The binder covers an extended surface on a fimbrial-type adhesion domain-containing protein from Gammaproteobacteria: a largely hydrophobic groove between two strands, and the sheet face beside it. The starting design, a 66-residue minibinder, lays a strand in the groove and a helix across the face, joined by an acidic loop. All structures here are computed models, so every effect on binding is a prediction rather than a measurement.

Target sequence: MSRTRASAAPQRGRAIALCMILLPWPWSALADGVVDLAGSVRPGTCEVHTEDQAKRVDLPRVQLHVIGAATGVVAATALDWEFRLVNCRGVRRVALVFAGPPHAAGQPQYANHGTATGVSLHLVEQGSEAVMPAAGHHASLAVASGAATYQGRSYFYRHNGSPLQHGSFKSAATVVVTYD

Starting binder: QPFFNLNGGIPAYIIFFRYRLLPDDDDDDDDDEDEEEDEEEDEEIAKENAKYMPKAAEMARKRLRQ

Structure prediction before any mutation:
């Protein structure tokens, strides 16, 4: 007789457990969907052309007599180069900053890290011939047809306060790219 | 891919300029010497230029705010 009354107690536990299982699951899934919808904002960008991502500007060898003795830009050593941005999306203008180690403090020329002496690197813009100082040069490019190209020119620069000696000439400019 | 990524994901690149100055005499018209250029020197040059990347990024940010 008293054994049959024990079966009524277990049934209360089953009903409570079923209600608790249903509540937590659906709420977690809704939170994840909202984050995905709000998080996909992409600013406009370009890609640097693959050949220009670690660009090397090489010049045929130059004899010392071409450099000469007078301080200044050595016009005969002019070399045109480009820095190309491609696949531009959502961008109207690209801002570039060129900078690197100067030959001497307060001078616009870039240092030579090679063994040649008496020369440094002088950079200008092709069209305007504006000097690109090693301390920093800002340029702004309009994007056209998904692309923008910076056109630069390099020269040797003679420093007549130093001996002119043959050897390797190695310099570099850093380019920082930003977008509107 | 950018050569470096600066703070805030600002892309930076390096343009290397490689030339050679030759003596004026005829003994150094041998063109084969150029292929021995040490690529380790390019790495050292990149290290020196890396010191200028934060400054260049700061200048770029200032120009954009104008």

Each mutant is made from the current lead, at first the starting design, and compared with it. Replacements are always in the binder, and target residues are identified as such.

## Mutant 1: E37Q/A56K

E37 has no lasting contact with the target, while A56, in the helix, rests against target V97 and V176. The pair is predicted to be harmless, and the lead stays. K56 gives up both valines and only grazes target H138. A charged side chain seems a poor partner for valines, but the small alanine contact may contribute little.

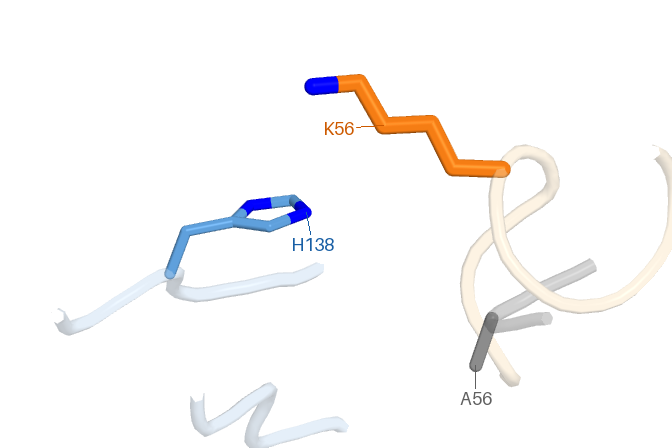
A56K near target H138, with the old binder overlaid on the new pose and, as in all close-ups, the old side chain gray, the new orange and target residues blue. In every panel, a dashed line is a polar contact in that particular model; a bond that most other predictions lack is treated as absent in the text.

## Mutant 2: L21R/L22A/A56I/R63V

L21 sits among hydrophobic target residues, including I67, V119 and F156, and L22 lies against target R61 and Q63. A56 meets the two valines, and R63 hydrogen-bonds to target H138. The modelled interaction is about as strong as before, so nothing is kept. R21 and A22 largely disengage, V63 still meets H138, and I56 reaches target A99, T174 and V176. Helix packing might offset the losses, but the contacts do not readily explain such tolerance.

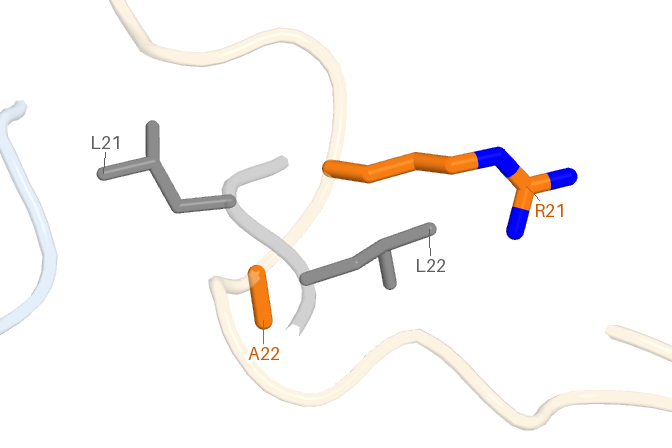
L21R and L22A, with the old binder overlaid on the new pose and no target residue close enough to draw.

## Mutant 3: F3Y/Y13R/E37N/A57L

Y13 lies against target V48, Q53, F83 and V177, whereas A57 only brushes target V176, and F3 and E37 are free. Predicted binding hardly changes, and the lead stands. R13 keeps the backbone bond to target V175 and all those neighbours except V177, while L57 reaches target V97 and V176. Arginine's aliphatic stem can probably substitute for part of the ring.

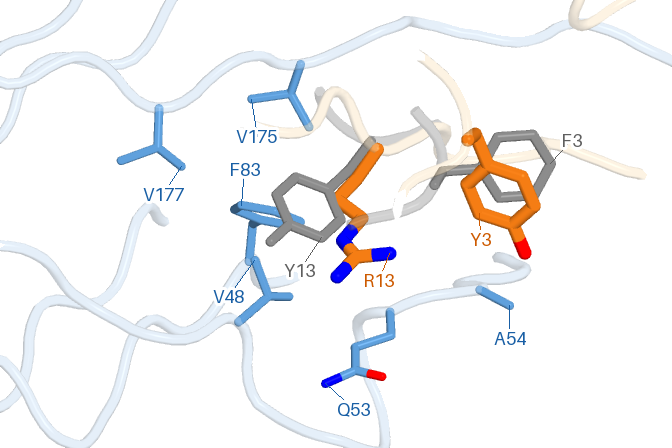
Y13R and F3Y with target V48, Q53, F83 and V177.

## Mutant 4: Y13F/N49S

The Y13 ring occupies the site by target F83, and N49, in the helix, hydrogen-bonds to target T174 and the backbone of target A172. This combination is predicted to be harmless and is not adopted. F13 preserves the tyrosine's contacts, suggesting the hydroxyl is dispensable. S49 loses A172 but still bonds to T174, which may suffice.

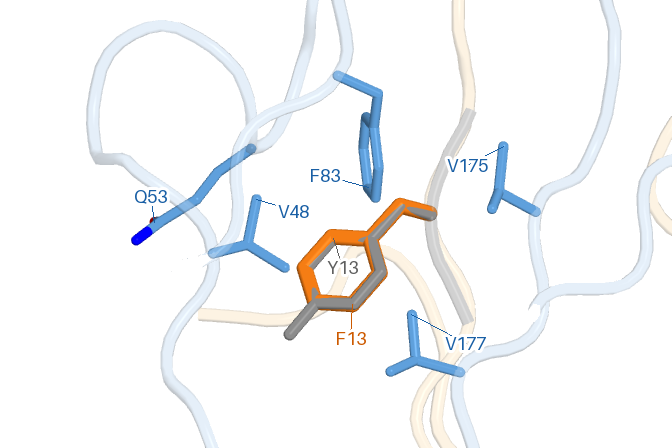
Y13F with target V48, Q53, F83 and V177.

## Mutant 5: A12S/E37M

A12 skims target T174, V175 and V176, and E37 touches nothing consistently. The modelled interaction holds steady, leaving the lead in place. S12 is just as peripheral and M37 finds no partner, so neither position appears to contribute much through these side chains.

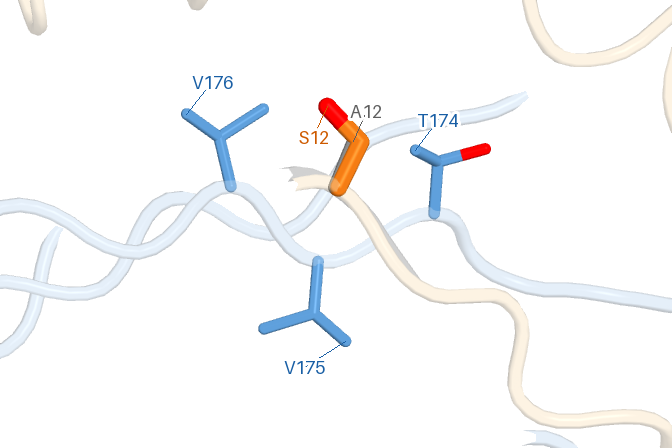
A12S beside target T174, V175 and V176.

## Mutant 6: F3Q/Y19L

F3 is unengaged, but Y19 contacts target D58, L59, L79, F156 and F169 and hydrogen-bonds to target S154. The replacements are predicted to be harmless, and neither is retained. L19 keeps L59, F156 and F169, while Q3 merely approaches the target. The tyrosine's deeper reach and its bond to S154 seem optional.

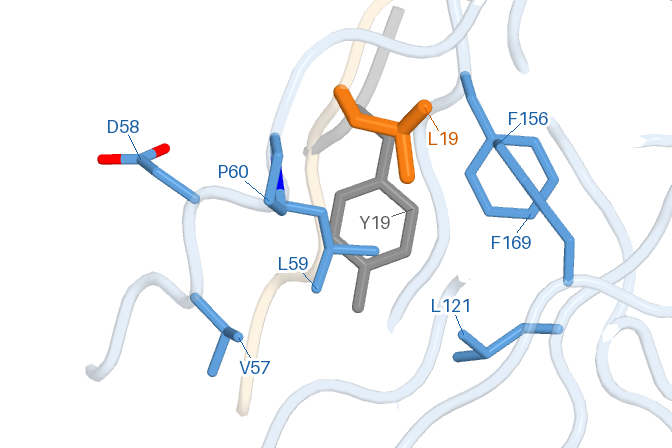
Y19L among target L59, F156 and F169.

## Mutant 7: Y19Q/D28P

Y19 reaches in toward target F156 and S154, and D28, in the acidic loop, has no regular partner. This mutant is predicted to boost binding and becomes the current lead. Q19 lies instead along target L59, P60 and R61, hydrogen-bonding to the L59 backbone. P28 meets target Q63 and bonds through its backbone to target R61, and binder D26 also bonds to Q63. An added polar anchor or a stiffer loop could account for the gain, but the two are not tested separately.

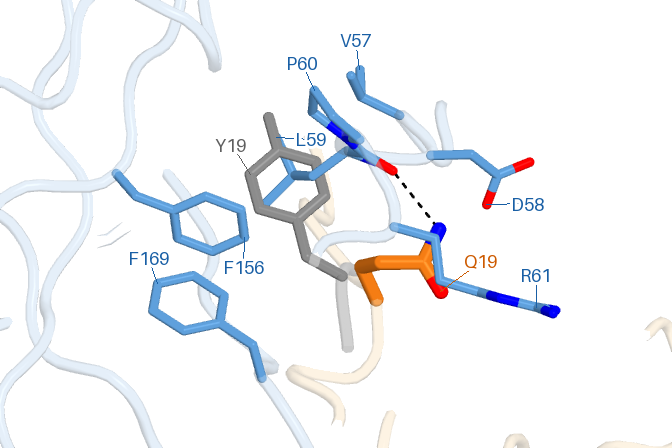
Y19Q with target L59, P60, R61 and F169.

## Mutant 8: P2F/D34E

P2 rests on target A54, and D34 has no consistent target contact. The modelled interaction gets stronger, and both replacements enter the lead. Yet F2 only skirts target Q53, A54 and R56, and E34 remains free. Elsewhere, binder N49 adds hydrogen bonding to target T174 and binder A56 contacts target V97. The helix may settle better, though the new side chains offer no direct explanation.

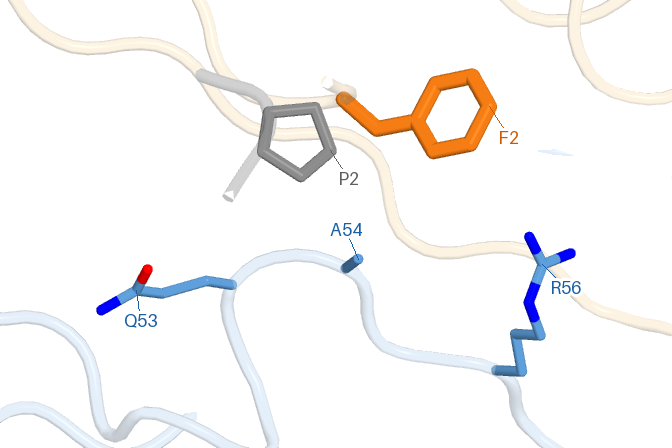
P2F near target Q53, A54 and R56.

## Mutant 9: D27S/N49D

D27 hovers near target R61 and Q63, while N49 hydrogen-bonds to target T174 and the backbones of target A172 and T174. The pair is predicted to diminish binding sharply and is dropped. S27 is disengaged, D49 loses the hydrogen bonds, and the salt bridge from binder R18 to target D58 disappears. Aspartate cannot donate to backbone carbonyls as asparagine does, and its charge is costly to bury, making N49D the likelier cause.

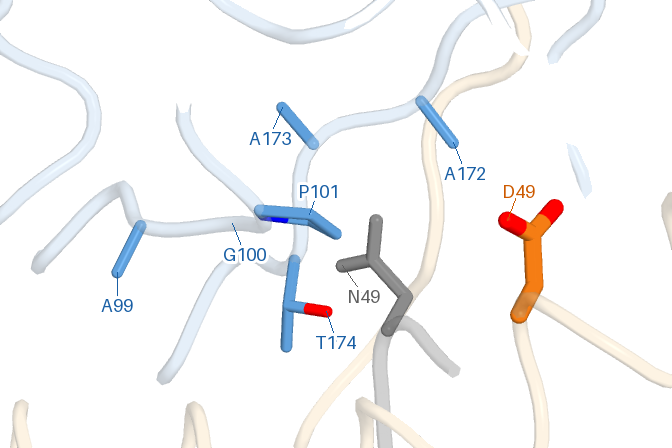
N49D beside target A172, A173 and T174.

## Mutant 10: I15A/E48R

I15 sits against target K55, W81, F83 and V175, and E48 against target P101. Predicted binding is essentially unchanged, as is the lead. A15 retains only K55 and the backbone bond to target A173, while R48 hydrogen-bonds to target H113. Either that bond compensates for the lost packing, or strand pairing holds this stretch without a large side chain.

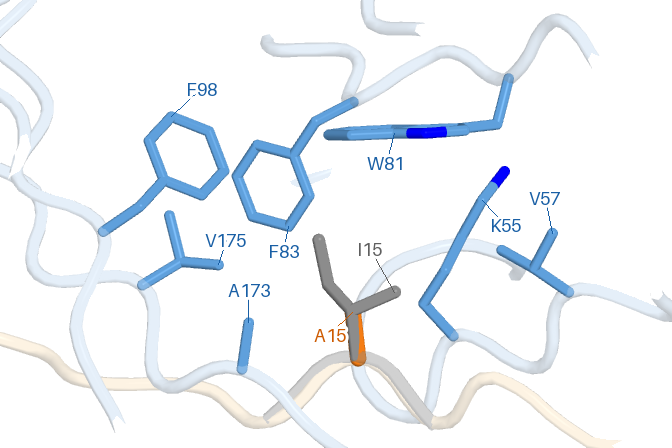
I15A with target K55, W81, F83 and V175.

## Mutant 11: A12L/F16Q/Q19Y/L22S

A12 is at the margin of the interface, F16 covers target R56, Q19 bonds to the target L59 backbone, and L22 lies along target R61 to Q63. The modelled interaction gets much weaker, and the mutant is discarded. L12 gains target T174 and V176, but Q16 and S22 keep only backbone bonds. Y19 returns to target F156 and S154, abandoning the L59 bond, and binder R18 loses its salt bridge. Several losses along one edge of the groove may add up, though none is isolated.

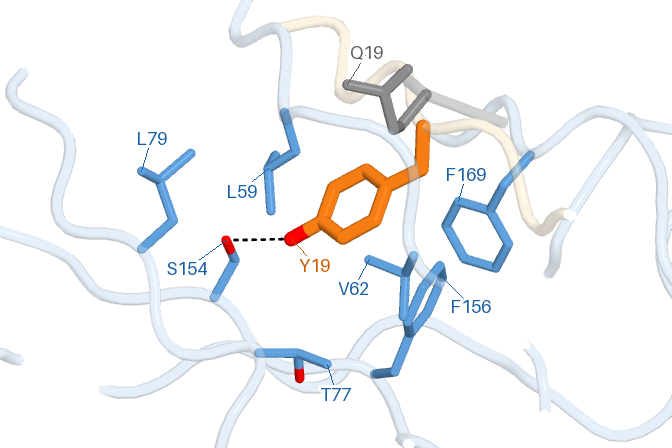
Q19Y with target L59, S154, F156 and F169.

## Mutant 12: F2I/Y13F/P28V/A57I

F2 and A57 touch the target only lightly, Y13 lies by target F83, and P28 engages target R61 and Q63. Together the replacements are predicted to be harmful, so the lead is retained. F13 keeps its contacts and I57 meets target V176, but I2 disengages. V28 loses the bond to R61, and binder D24 and D26 lose their backbone bonds to Q63. Since Y13F was tolerated earlier, a loosened loop is a plausible cause.

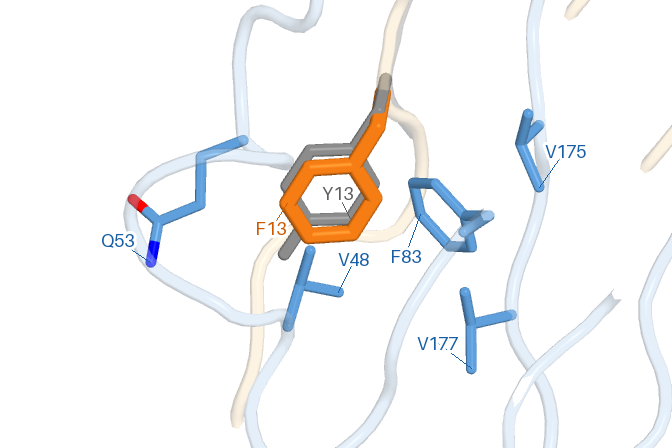
Y13F with target V48, Q53, F83 and V177.

## Mutant 13: I10A/N49L

I10 leans on target T178, and N49 bonds to target A172 and T174. This mutant is predicted to diminish binding and is set aside. A10 makes only glancing contact, while L49 touches target P101 and A172 to T174 without hydrogen bonds. Nonpolar packing probably cannot repay leaving those polar groups unpartnered, although I10A may contribute.

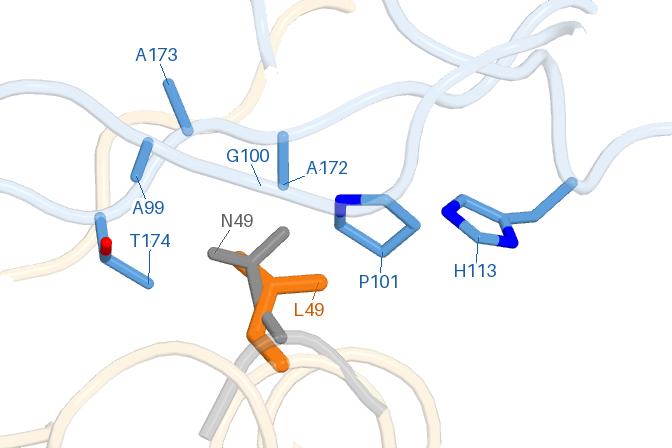
N49L with target P101, A172, A173 and T174.

## Mutant 14: I10V/P11A/D42V/N49Q

I10 contacts target T178, P11 pairs with the target V177 backbone, D42 forms a salt bridge with target R56, and N49 bonds to target A172 and T174. The modelled interaction gets weaker, and the lead is unchanged. V10 shifts to target V176, A11 keeps its pairing, and Q49 still hydrogen-bonds to both partners, but V42 loses the salt bridge. That loss may be responsible, or the longer glutamine may displace the helix, since binder A56 leaves target V97.

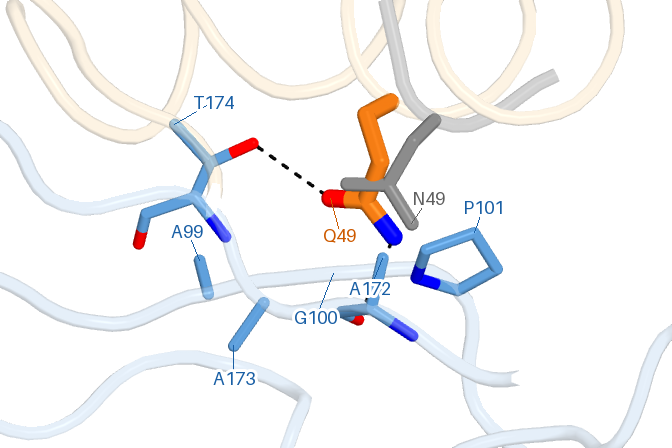
N49Q with target P101, A172, A173 and T174.

## Mutant 15: I10S/P11T/A12G/D42E

I10, P11 and A12 run alongside target V175 to T178, and D42 pairs with target R56. The set is predicted to be helpful and becomes the current lead. S10 hydrogen-bonds to T178, T11 keeps the backbone bond to V177, and G12 stays peripheral. E42 both preserves the salt bridge and lies against R56, while binder L6 and M53 gain target V176. A polar partner for threonine and a longer acid for arginine both make chemical sense, but their shares are unknown.

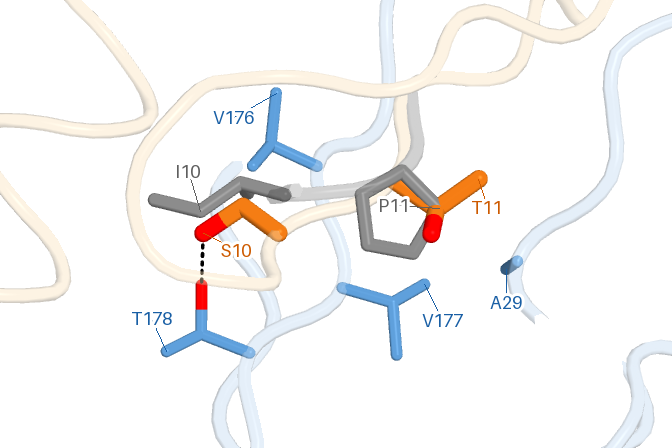
P11T and I10S beside target V176, V177 and T178.

## Mutant 16: Q1E/L22F/A56G/L64Y

Q1 brushes target Q53, and L22 lies on target R61 and Q63. In the helix, A56 meets target V97 and V176, and L64 meets target A95 and T178 to D180. The combination is predicted to be harmful and is not kept. E1 disengages and F22 preserves the leucine's contacts, but G56 leaves the valines and Y64 shifts to target P43 and Y179. Binder M59 and R63 also lose contacts. Glycine's low helix propensity or tyrosine's bulk may unsettle the helix end.

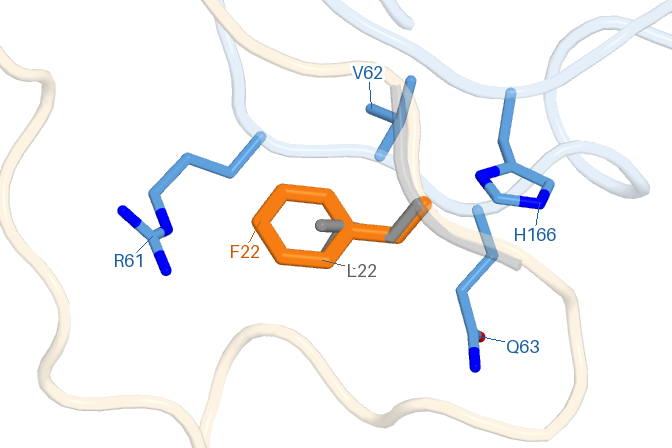
L22F with target R61, V62 and Q63.

## Mutant 17: F16L/P23A/D24W/M53F

F16 covers target R56, P23 meets target H166, D24 hydrogen-bonds to the backbones of target L64 and H65, and M53 rests on target T174 and V176. Predicted binding diminishes, so the lead stays. L16, A23 and F53 keep their predecessors' partners, whereas W24 retains only a backbone bond to target Q63. The likeliest loss is the aspartate, whose carboxylate suits backbone amides at the start of a target helix.

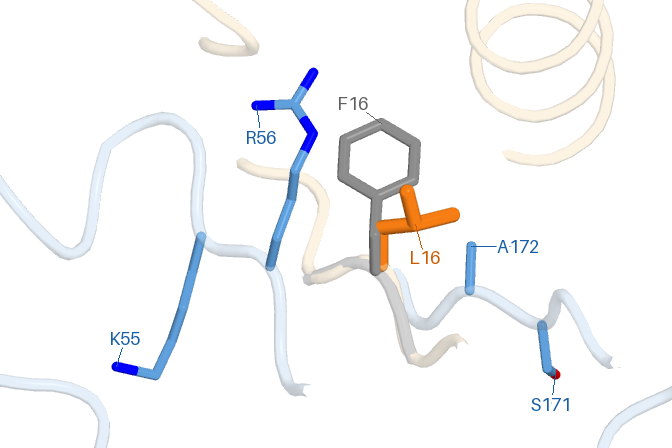
F16L with target K55, R56 and A172.

## What the target wants

The best design is mutant 15, carrying P2F/I10S/P11T/A12G/Y19Q/D28P/D34E/D42E. It is predicted to bind far better than the start, with a confidently modelled interface.

Final binder: QFFFNLNGGSTGYIIFFRQRLLPDDDDPDDDDEEEEEDEEEEEEIAKENAKYMPKAAEMARKRLRQ

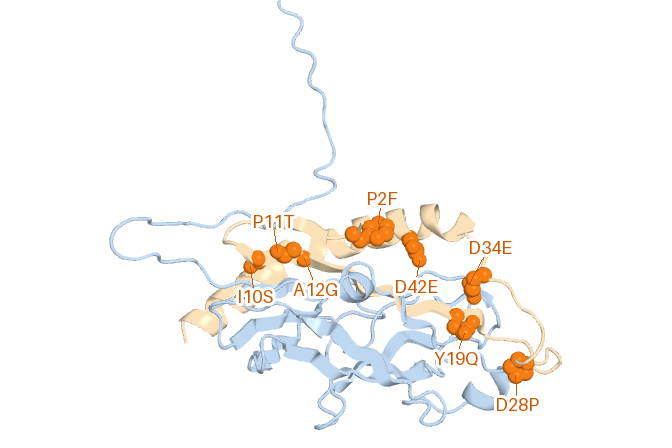
The final complex, with the target pale blue, the binder pale orange and side chains that differ from the start as orange spheres.

The predictions favor a strand, binder positions 11 to 22, paired by its backbone with both edges of the groove. Y13, I15, F17 and L21 supply hydrophobic filling, although 13, 15 and 21 tolerate substantial changes and F17 is untested. Nonpolar side chains at 16 and 22 cover target R56 and R61.

Around this core, the predictions favor well-placed polar groups: glutamine at 19 for the target L59 backbone, aspartate at 24 for target L64 and H65, an acid at 42 for target R56, and serine at 10 for target T178, with proline at 28 in the loop. Position 49 appears to need a small, neutral hydrogen-bonding side chain, asparagine or serine, while M53, A56 and L64 seat the helix on the sheet.

The models argue against charge or extra bulk at 49, stripping side-chain contacts from 16 and 22 together, hydrophobic replacements at 24 or 42, and combining glycine at 56 with tyrosine at 64. Because every mutant carries several replacements, each single-position preference remains an inference.